A loop glutamine lay at the heart of the target site, among acidic and aromatic neighbours. The target was an effector-associated domain EAD1-containing protein from Pseudomonadota, possibly a single domain of it, and the binder was a nanobody. All structures and binding outcomes were computed, and none was measured.

Target sequence: MPPQDPWAALESALIEVYPFGPRDQEIWSRAGGDLSRLEFHSTGQAAWHSALRKLKQGGGGRSITFAALLKTALEDFSNHPILAAIQAP

Starting nanobody, numbered sequentially rather than by an antibody scheme: QVKLEESGGGLVQAGGSLRLSCAASGSTSSLVFMGWFRQAPGKEREFVADIRWGSDRTYYADSVKGRFTIYRDNYKNTVYLQMNSLKPEDTAVYYCNAGDGTTYKRYWGQGTQVTVSS

The predicted pose of the binder on its target:
């Protein structure tokens, strides 16, 4: 059954598997984002929360979308139970 | 599970080179990437480079691009980080890191110190 709030589910999973934020494993850039559009934060949790808020508002880089970020994360962690259940809004 | 052992750290003059090694042992069949992070005193641990385990595709942080090269041994679960044109700002503890695609866990080595004197 897909999560009821796909944004919250994506945030919690990304914090878990990329604990150093959107820079971790170059995930943001690999998904088509632009790290220069993101604000600095001292924790991965705060960095992800801020980055996903920008993404929800249409920011964060030219090619990044919810679906692109989810797909990129699934290339790394295809068996993650939350990521695998998420449907893009 | 997976154990990571780093080697190759040390003291080097600015402009010099070092090669770090990281050997993975244990249940390594589902690793999807291996790579390196570093942490300087008073700073957060930051991504340096990784290599993808199937495709051998590599990714680098902007601060090291063109100076560092990550590669692997085809016959071992070992990755190397060739660090050239070293600068004092590269001084840090370098941590090997791996990601498991089945368990989604991140594994870490104990770290190896790299010190670049001016």

That glutamine, target Q25, initially met binder F33, F47, D50, N97 and R106. Binder R52 and R106 formed salt bridges with target D76 and D24, respectively, while framework residues F37, R45 and W108 covered target F20.

The first mutant changed Y to N at position 59 in CDR2 and T to G at position 102 in CDR3. Y59 had rested on target E26 and R30, and T102 had no steady partner. Against the start, predicted binding was far stronger, and this mutant became the reference, the base for further edits. N59 kept target E26, G102 grazed target N79, and binder R45 and F47 lost their packing. Binder D50 and R52 gained hydrogen bonds to target Q25, and R57 a salt bridge to target E26, a polar network that may explain the gain.

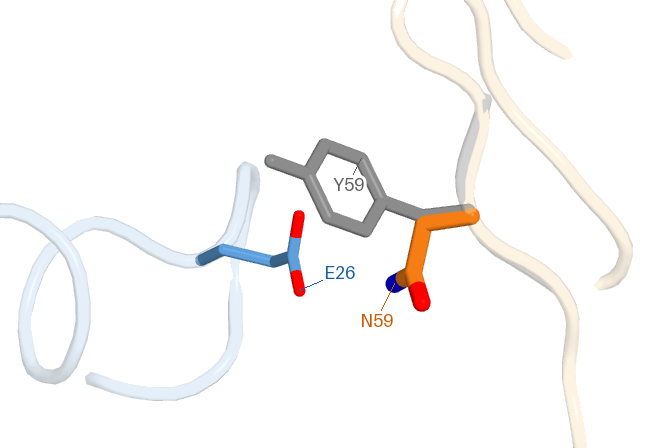
Y to N at position 59 near target E26, old binder overlaid on the new pose, with the old side chain gray, the new orange and the target blue. Only one of the repeated predictions is pictured each time, with dashes for its possible hydrogen bonds; some don't hold up in repeat predictions, and the text doesn't count them.

Next came R to A at position 52 in CDR2 and R to W at position 106 in CDR3. R52 had bonded to target Q25 and D76, and R106 to target D24 and the V17 backbone. This mutant was expected to bind far more weakly than the reference. The pose changed, with A52 grazing target E26 and W106 lying against target F20, R23 and S42. Losing both salt bridges probably unseated the binder.

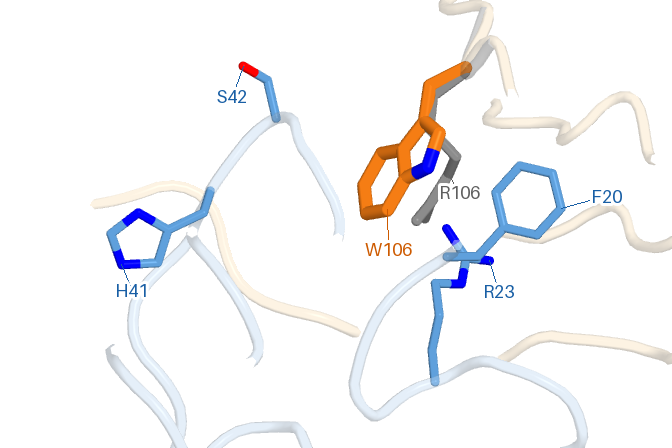
R to W at position 106 with target F20, R23, H41 and S42, in the new pose.

R to Y at position 52 was paired with Y to I at position 104, whose CDR3 ring had lain against target F77, N79, H80 and P81. Carrying these edits, the nanobody was predicted to be a far weaker binder. No reliable pose emerged, perhaps because tyrosine could not replace the charge pairing with target D76.

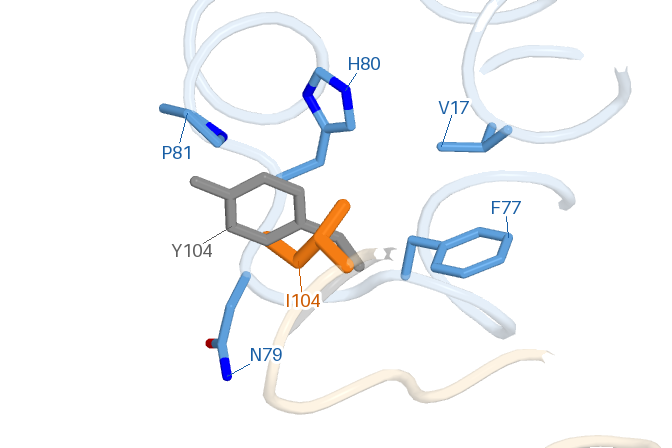
Y to I at position 104 near target F77, N79, H80 and P81.

F to E at position 33, a CDR1 contact with target Q25 and F77, accompanied R to D at position 52. The computed verdict was a severely impaired binder. Its placement was uncertain, but target D76 would plausibly repel the added carboxylates.

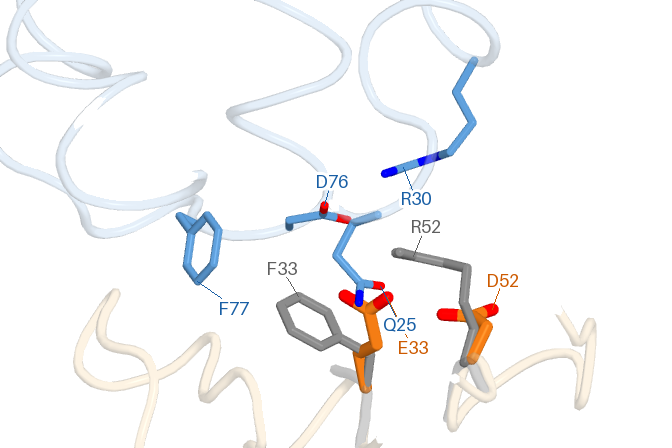
F to E at position 33 and R to D at position 52, overlaid near target Q25, R30, D76 and F77.

Y to A at position 104 and R to E at position 106 replaced the partners of target H80 and D24, respectively. In the model, the pair seemed to hurt binding greatly. No dependable complex formed, possibly because an acid would now face target D24.

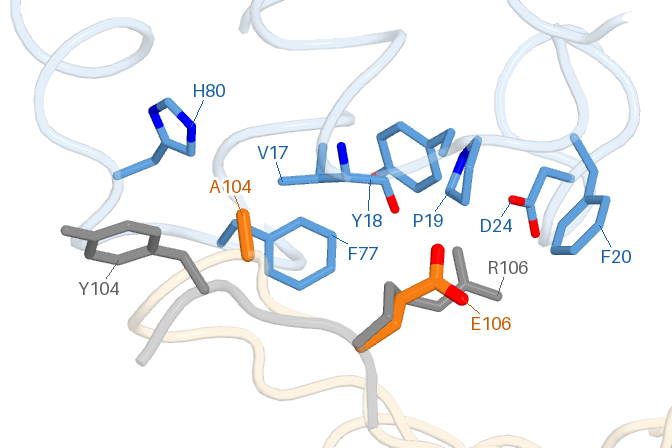
Y to A at position 104 and R to E at position 106, overlaid near target V17, D24, F77 and H80.

The same residues then changed from Y to Q at position 104 and R to L at position 106. Against the reference, predicted binding was far weaker. The pose was unresolved, though leucine clearly lacked the polar groups with which arginine had held target D24 and the V17 backbone.

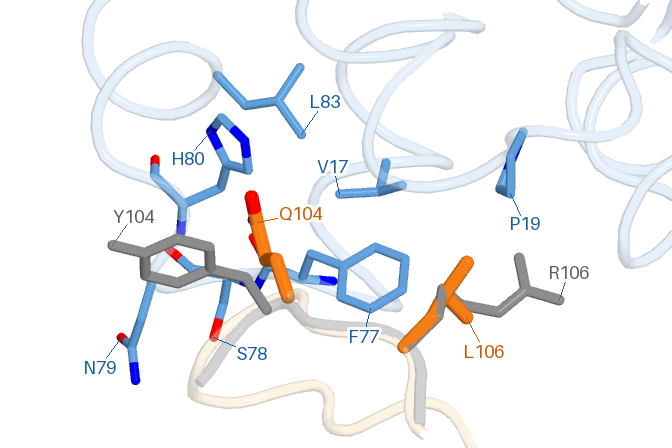
Y to Q at position 104 and R to L at position 106, overlaid near target V17, P19, F77 and H80.

D to Q at position 50 in CDR2 came with G to K at position 102. D50 had hydrogen-bonded to target Q25, and G102 had brushed target N79. The mutant was expected to show much weaker binding. Q50 bonded to target D76 and merely leaned on Q25, while K102 found no steady partner. Binder R52 also lost its bond to target Q25, a disruption that apparently outweighed a new salt bridge from binder E44 to target R23.

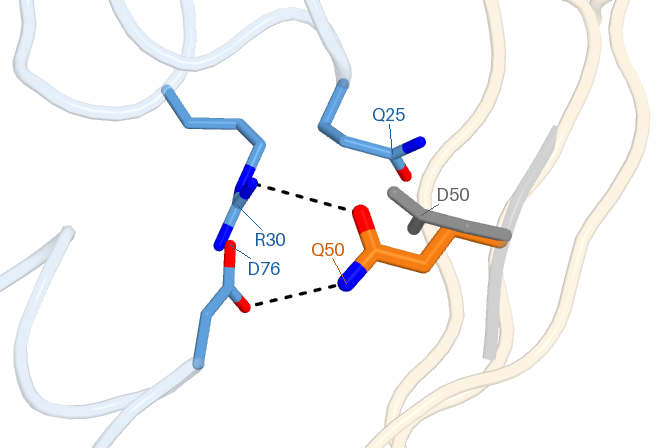
D to Q at position 50 with target Q25, R30 and D76, in the new pose.

V to T at position 32, a CDR1 contact with target D76, joined Y to R at position 104. With these edits, the nanobody was modelled as a far weaker binder. T32 bonded to the target D76 backbone and R104 paired with target E16, but binder R52 and R57 lost their links to target Q25 and E26. The new bonds may have come at the expense of more useful ones.

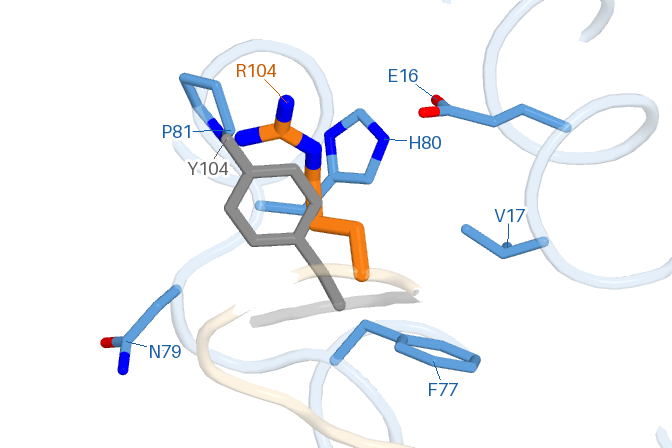
Y to R at position 104 near target E16, F77, H80 and P81.

D to V at position 100, a CDR3 residue that skimmed target F77, was combined with Y to T at position 104. The predicted verdict was an impaired binder. V100 made only glancing contact, and T104 kept target H80 and P81 but not F77 or N79. These contacts did not establish which edit was responsible.

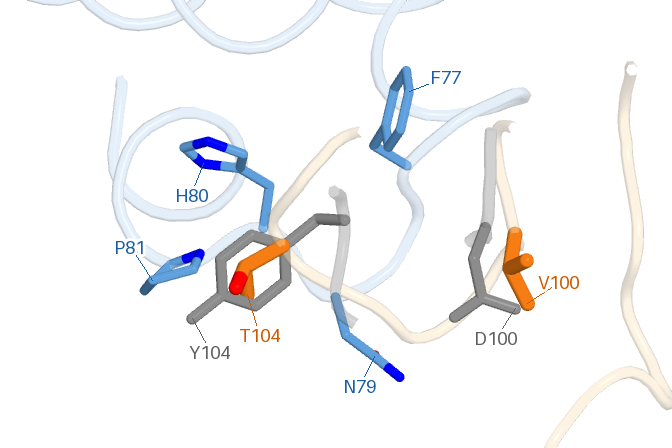
D to V at position 100 and Y to T at position 104 near target F77, N79, H80 and P81.

F to S at position 33 and D to Q at position 50 both altered partners of target Q25. Together they appeared to weaken computed binding sharply. No trustworthy pose remained, suggesting that this glutamine needed its aromatic cover, its carboxylate partner or both.

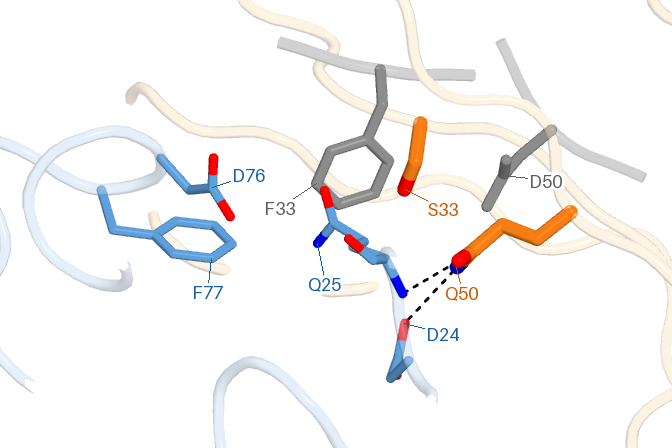
F to S at position 33 and D to Q at position 50 near target D24, Q25, D76 and F77.

N to Y at position 59, beside target E26, was tested with R to W at position 106, beside target V17, P19 and D24. Relative to the reference, modelled binding was far weaker. The binder could not be placed reliably. Since the start had docked with Y59, the missing arginine was the likelier cause.

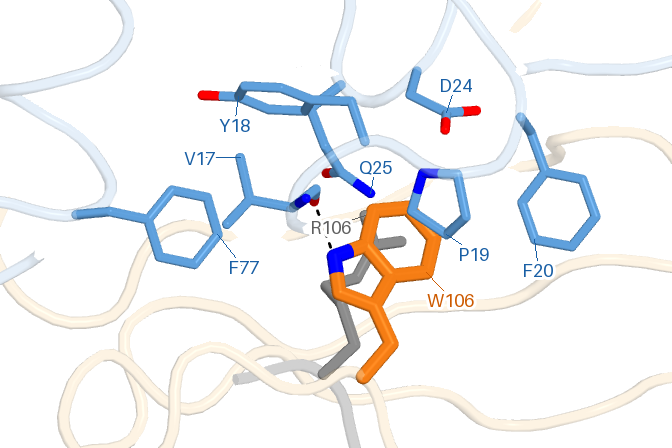
R to W at position 106 near target V17, P19, F20 and D24.

Y to Q at position 104 and R to Y at position 106 again replaced the partners of target H80 and D24. This mutant was expected to bind much less well. Its pose was undetermined, consistent with an aromatic ring being a poor substitute for a positive charge beside target D24.

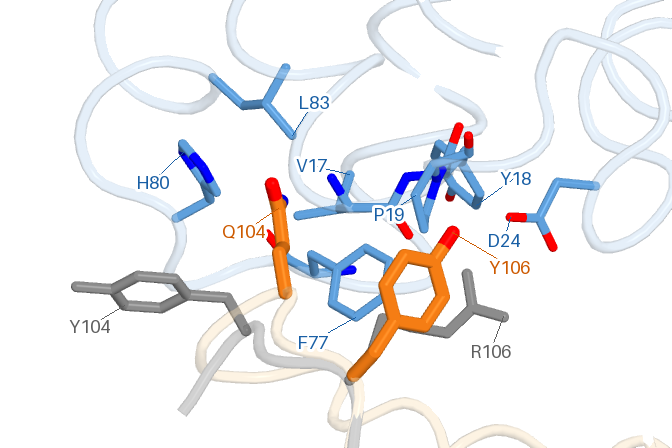
Y to Q at position 104 and R to Y at position 106, overlaid near target V17, D24, F77 and H80.

G to A at position 101 accompanied Y to G at position 104. G101 had lightly touched target D76 through N79, while Y104 had covered target F77 and N79 through P81. Carrying both, the nanobody was predicted to be a stronger binder, and it became the reference. G104 made only faint contacts, but the A101 backbone hydrogen-bonded to target S78 and the N79 backbone. The G102 backbone also bonded to target N79, and binder R106 and R45 reached target F77 and F20, respectively. Removing the ring may have let CDR3 settle against the target loop.

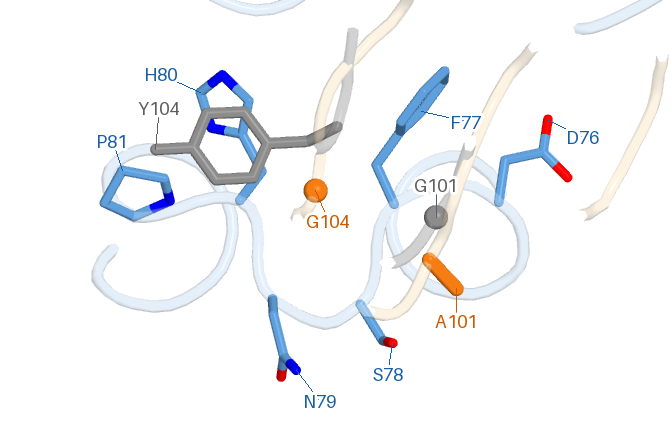
G to A at position 101 and Y to G at position 104 along target D76 through P81.

N to Y at position 59, now barely reaching target E26, was combined with A to G at position 101, the partner of target S78 and N79. The computed verdict was a poorer binder than the new reference. Y59 rested on target E26, which lost its salt bridge to binder R57, and G101 kept only the bond to target N79. Either loss could have mattered.

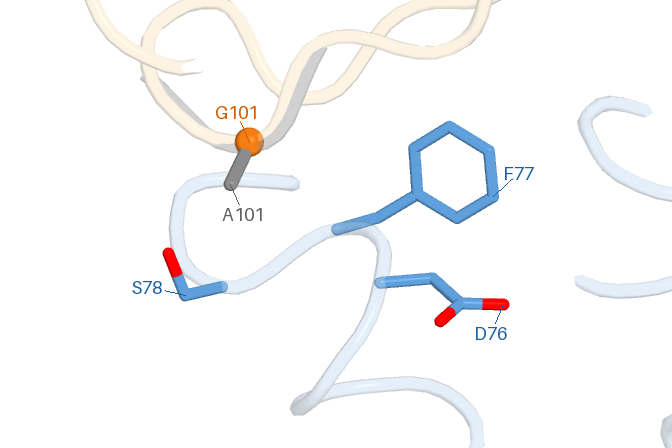
A to G at position 101 near target D76, F77 and S78.

V to Y at position 32 and D to H at position 50 changed residues touching target D76 and Q25, respectively. The pair seemed to reduce predicted binding greatly. No credible pose was found, and either larger side chain may have crowded the site.

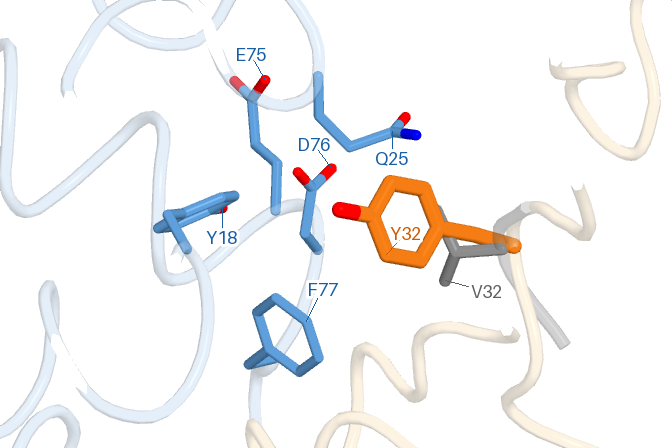
V to Y at position 32, overlaid near target E75, D76 and F77.

F to Y at position 33, against target Q25 and F77, came with G to Y at position 102, whose backbone held target N79. Against the reference, computed binding was far weaker. The pose was unsettled. The added hydroxyl may have fitted poorly, or CDR3 may have needed glycine's flexibility.

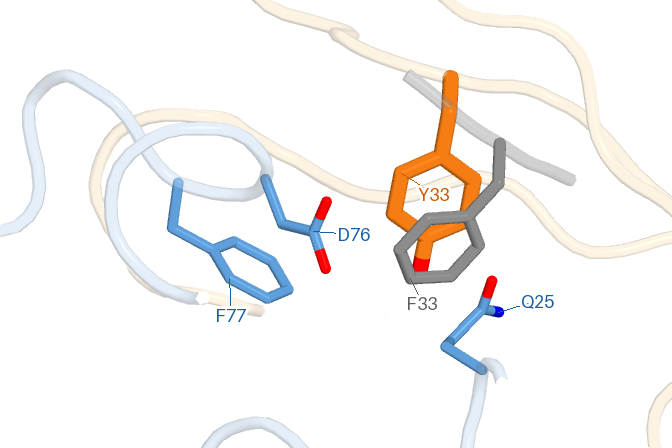
F to Y at position 33 near target Q25, D76 and F77.

R to Y at position 52, the partner of target Q25 and D76, joined K to L at position 105, a CDR3 residue grazing target F77. The mutant was expected to show far weaker binding. It lacked a reliable pose, and every replacement of R52 had fared similarly, implicating that arginine although it was never edited alone.

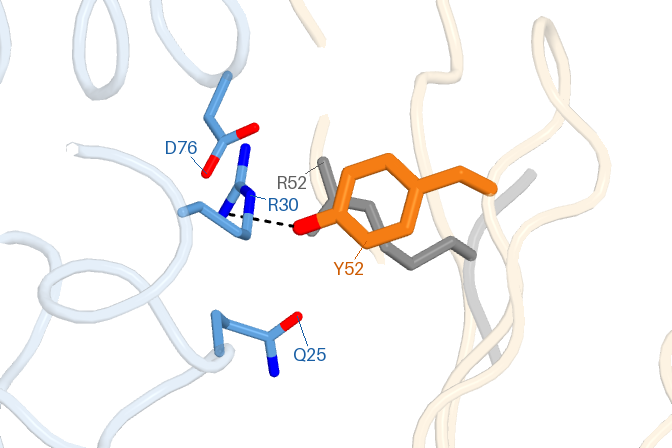
R to Y at position 52 near target Q25, R30 and D76.

V to Y at position 32 and D to T at position 50 again altered contacts with target D76 and Q25. With these edits, the nanobody was predicted to be a much weaker binder. No clear pose resulted, perhaps because of tyrosine's bulk or the missing carboxylate.

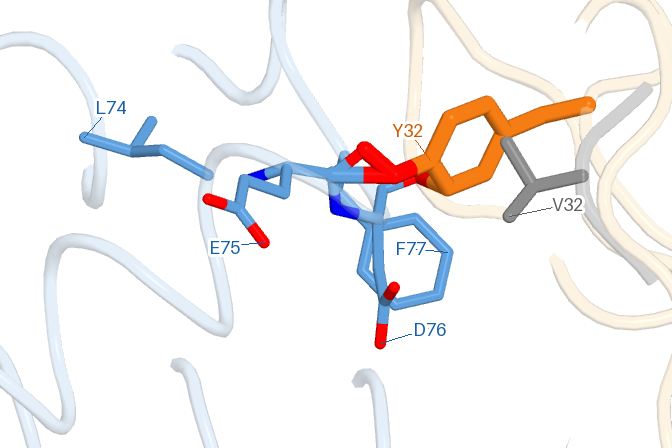
V to Y at position 32 beside target L74 through F77.

V to K at position 32 and K to I at position 105 replaced residues that rested on target D76 and skimmed target F77, respectively. In the model, the pair seemed roughly neutral for binding, and the reference was retained. Both contacts persisted and binder F33 reached target D76. K32 formed no salt bridge, which may explain why its charge brought no evident benefit.

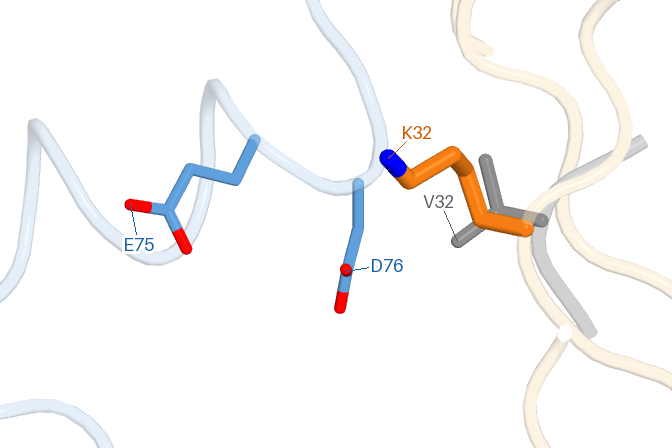
V to K at position 32 near target E75 and D76.

The best design carried Y to N at position 59, G to A at position 101, T to G at position 102 and Y to G at position 104. Its interface was confidently modelled, and its predicted binding was far stronger than that of the start.

Final sequence: QVKLEESGGGLVQAGGSLRLSCAASGSTSSLVFMGWFRQAPGKEREFVADIRWGSDRTNYADSVKGRFTIYRDNYKNTVYLQMNSLKPEDTAVYYCNAGDAGTGKRYWGQGTQVTVSS

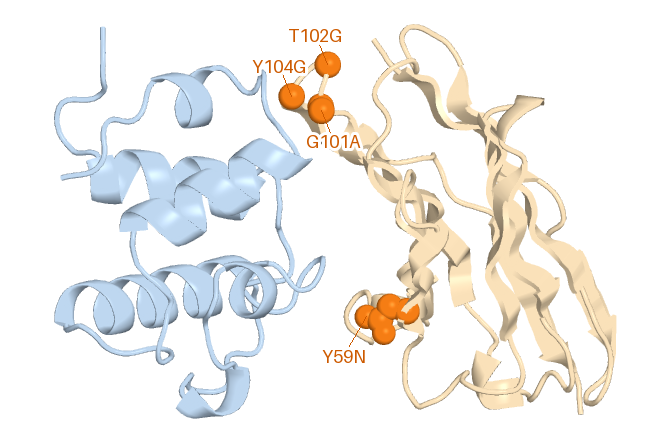
The final complex, with the target pale blue, the binder pale orange and side chains differing from the start as orange spheres.

Because edits came in pairs, preferences at single positions remained inferences. The predictions favored arginines at binder positions 52, 57 and 106, facing target D76, E26 and D24, respectively. They also favored binder D50 and F33 around target Q25, while the unedited framework residues F37, R45 and W108 covered target F20. In CDR3, small residues (A101, G102 and G104) suited backbone bonding to target S78 and N79. Asparagine appeared preferable to tyrosine at position 59, and lysine at 32 with isoleucine at 105 was tolerated. The predictions argued against replacing binder F33, D50, R52 or R106, adding acids opposite the target's aspartates, or placing tyrosine at position 32 or a large side chain at 102.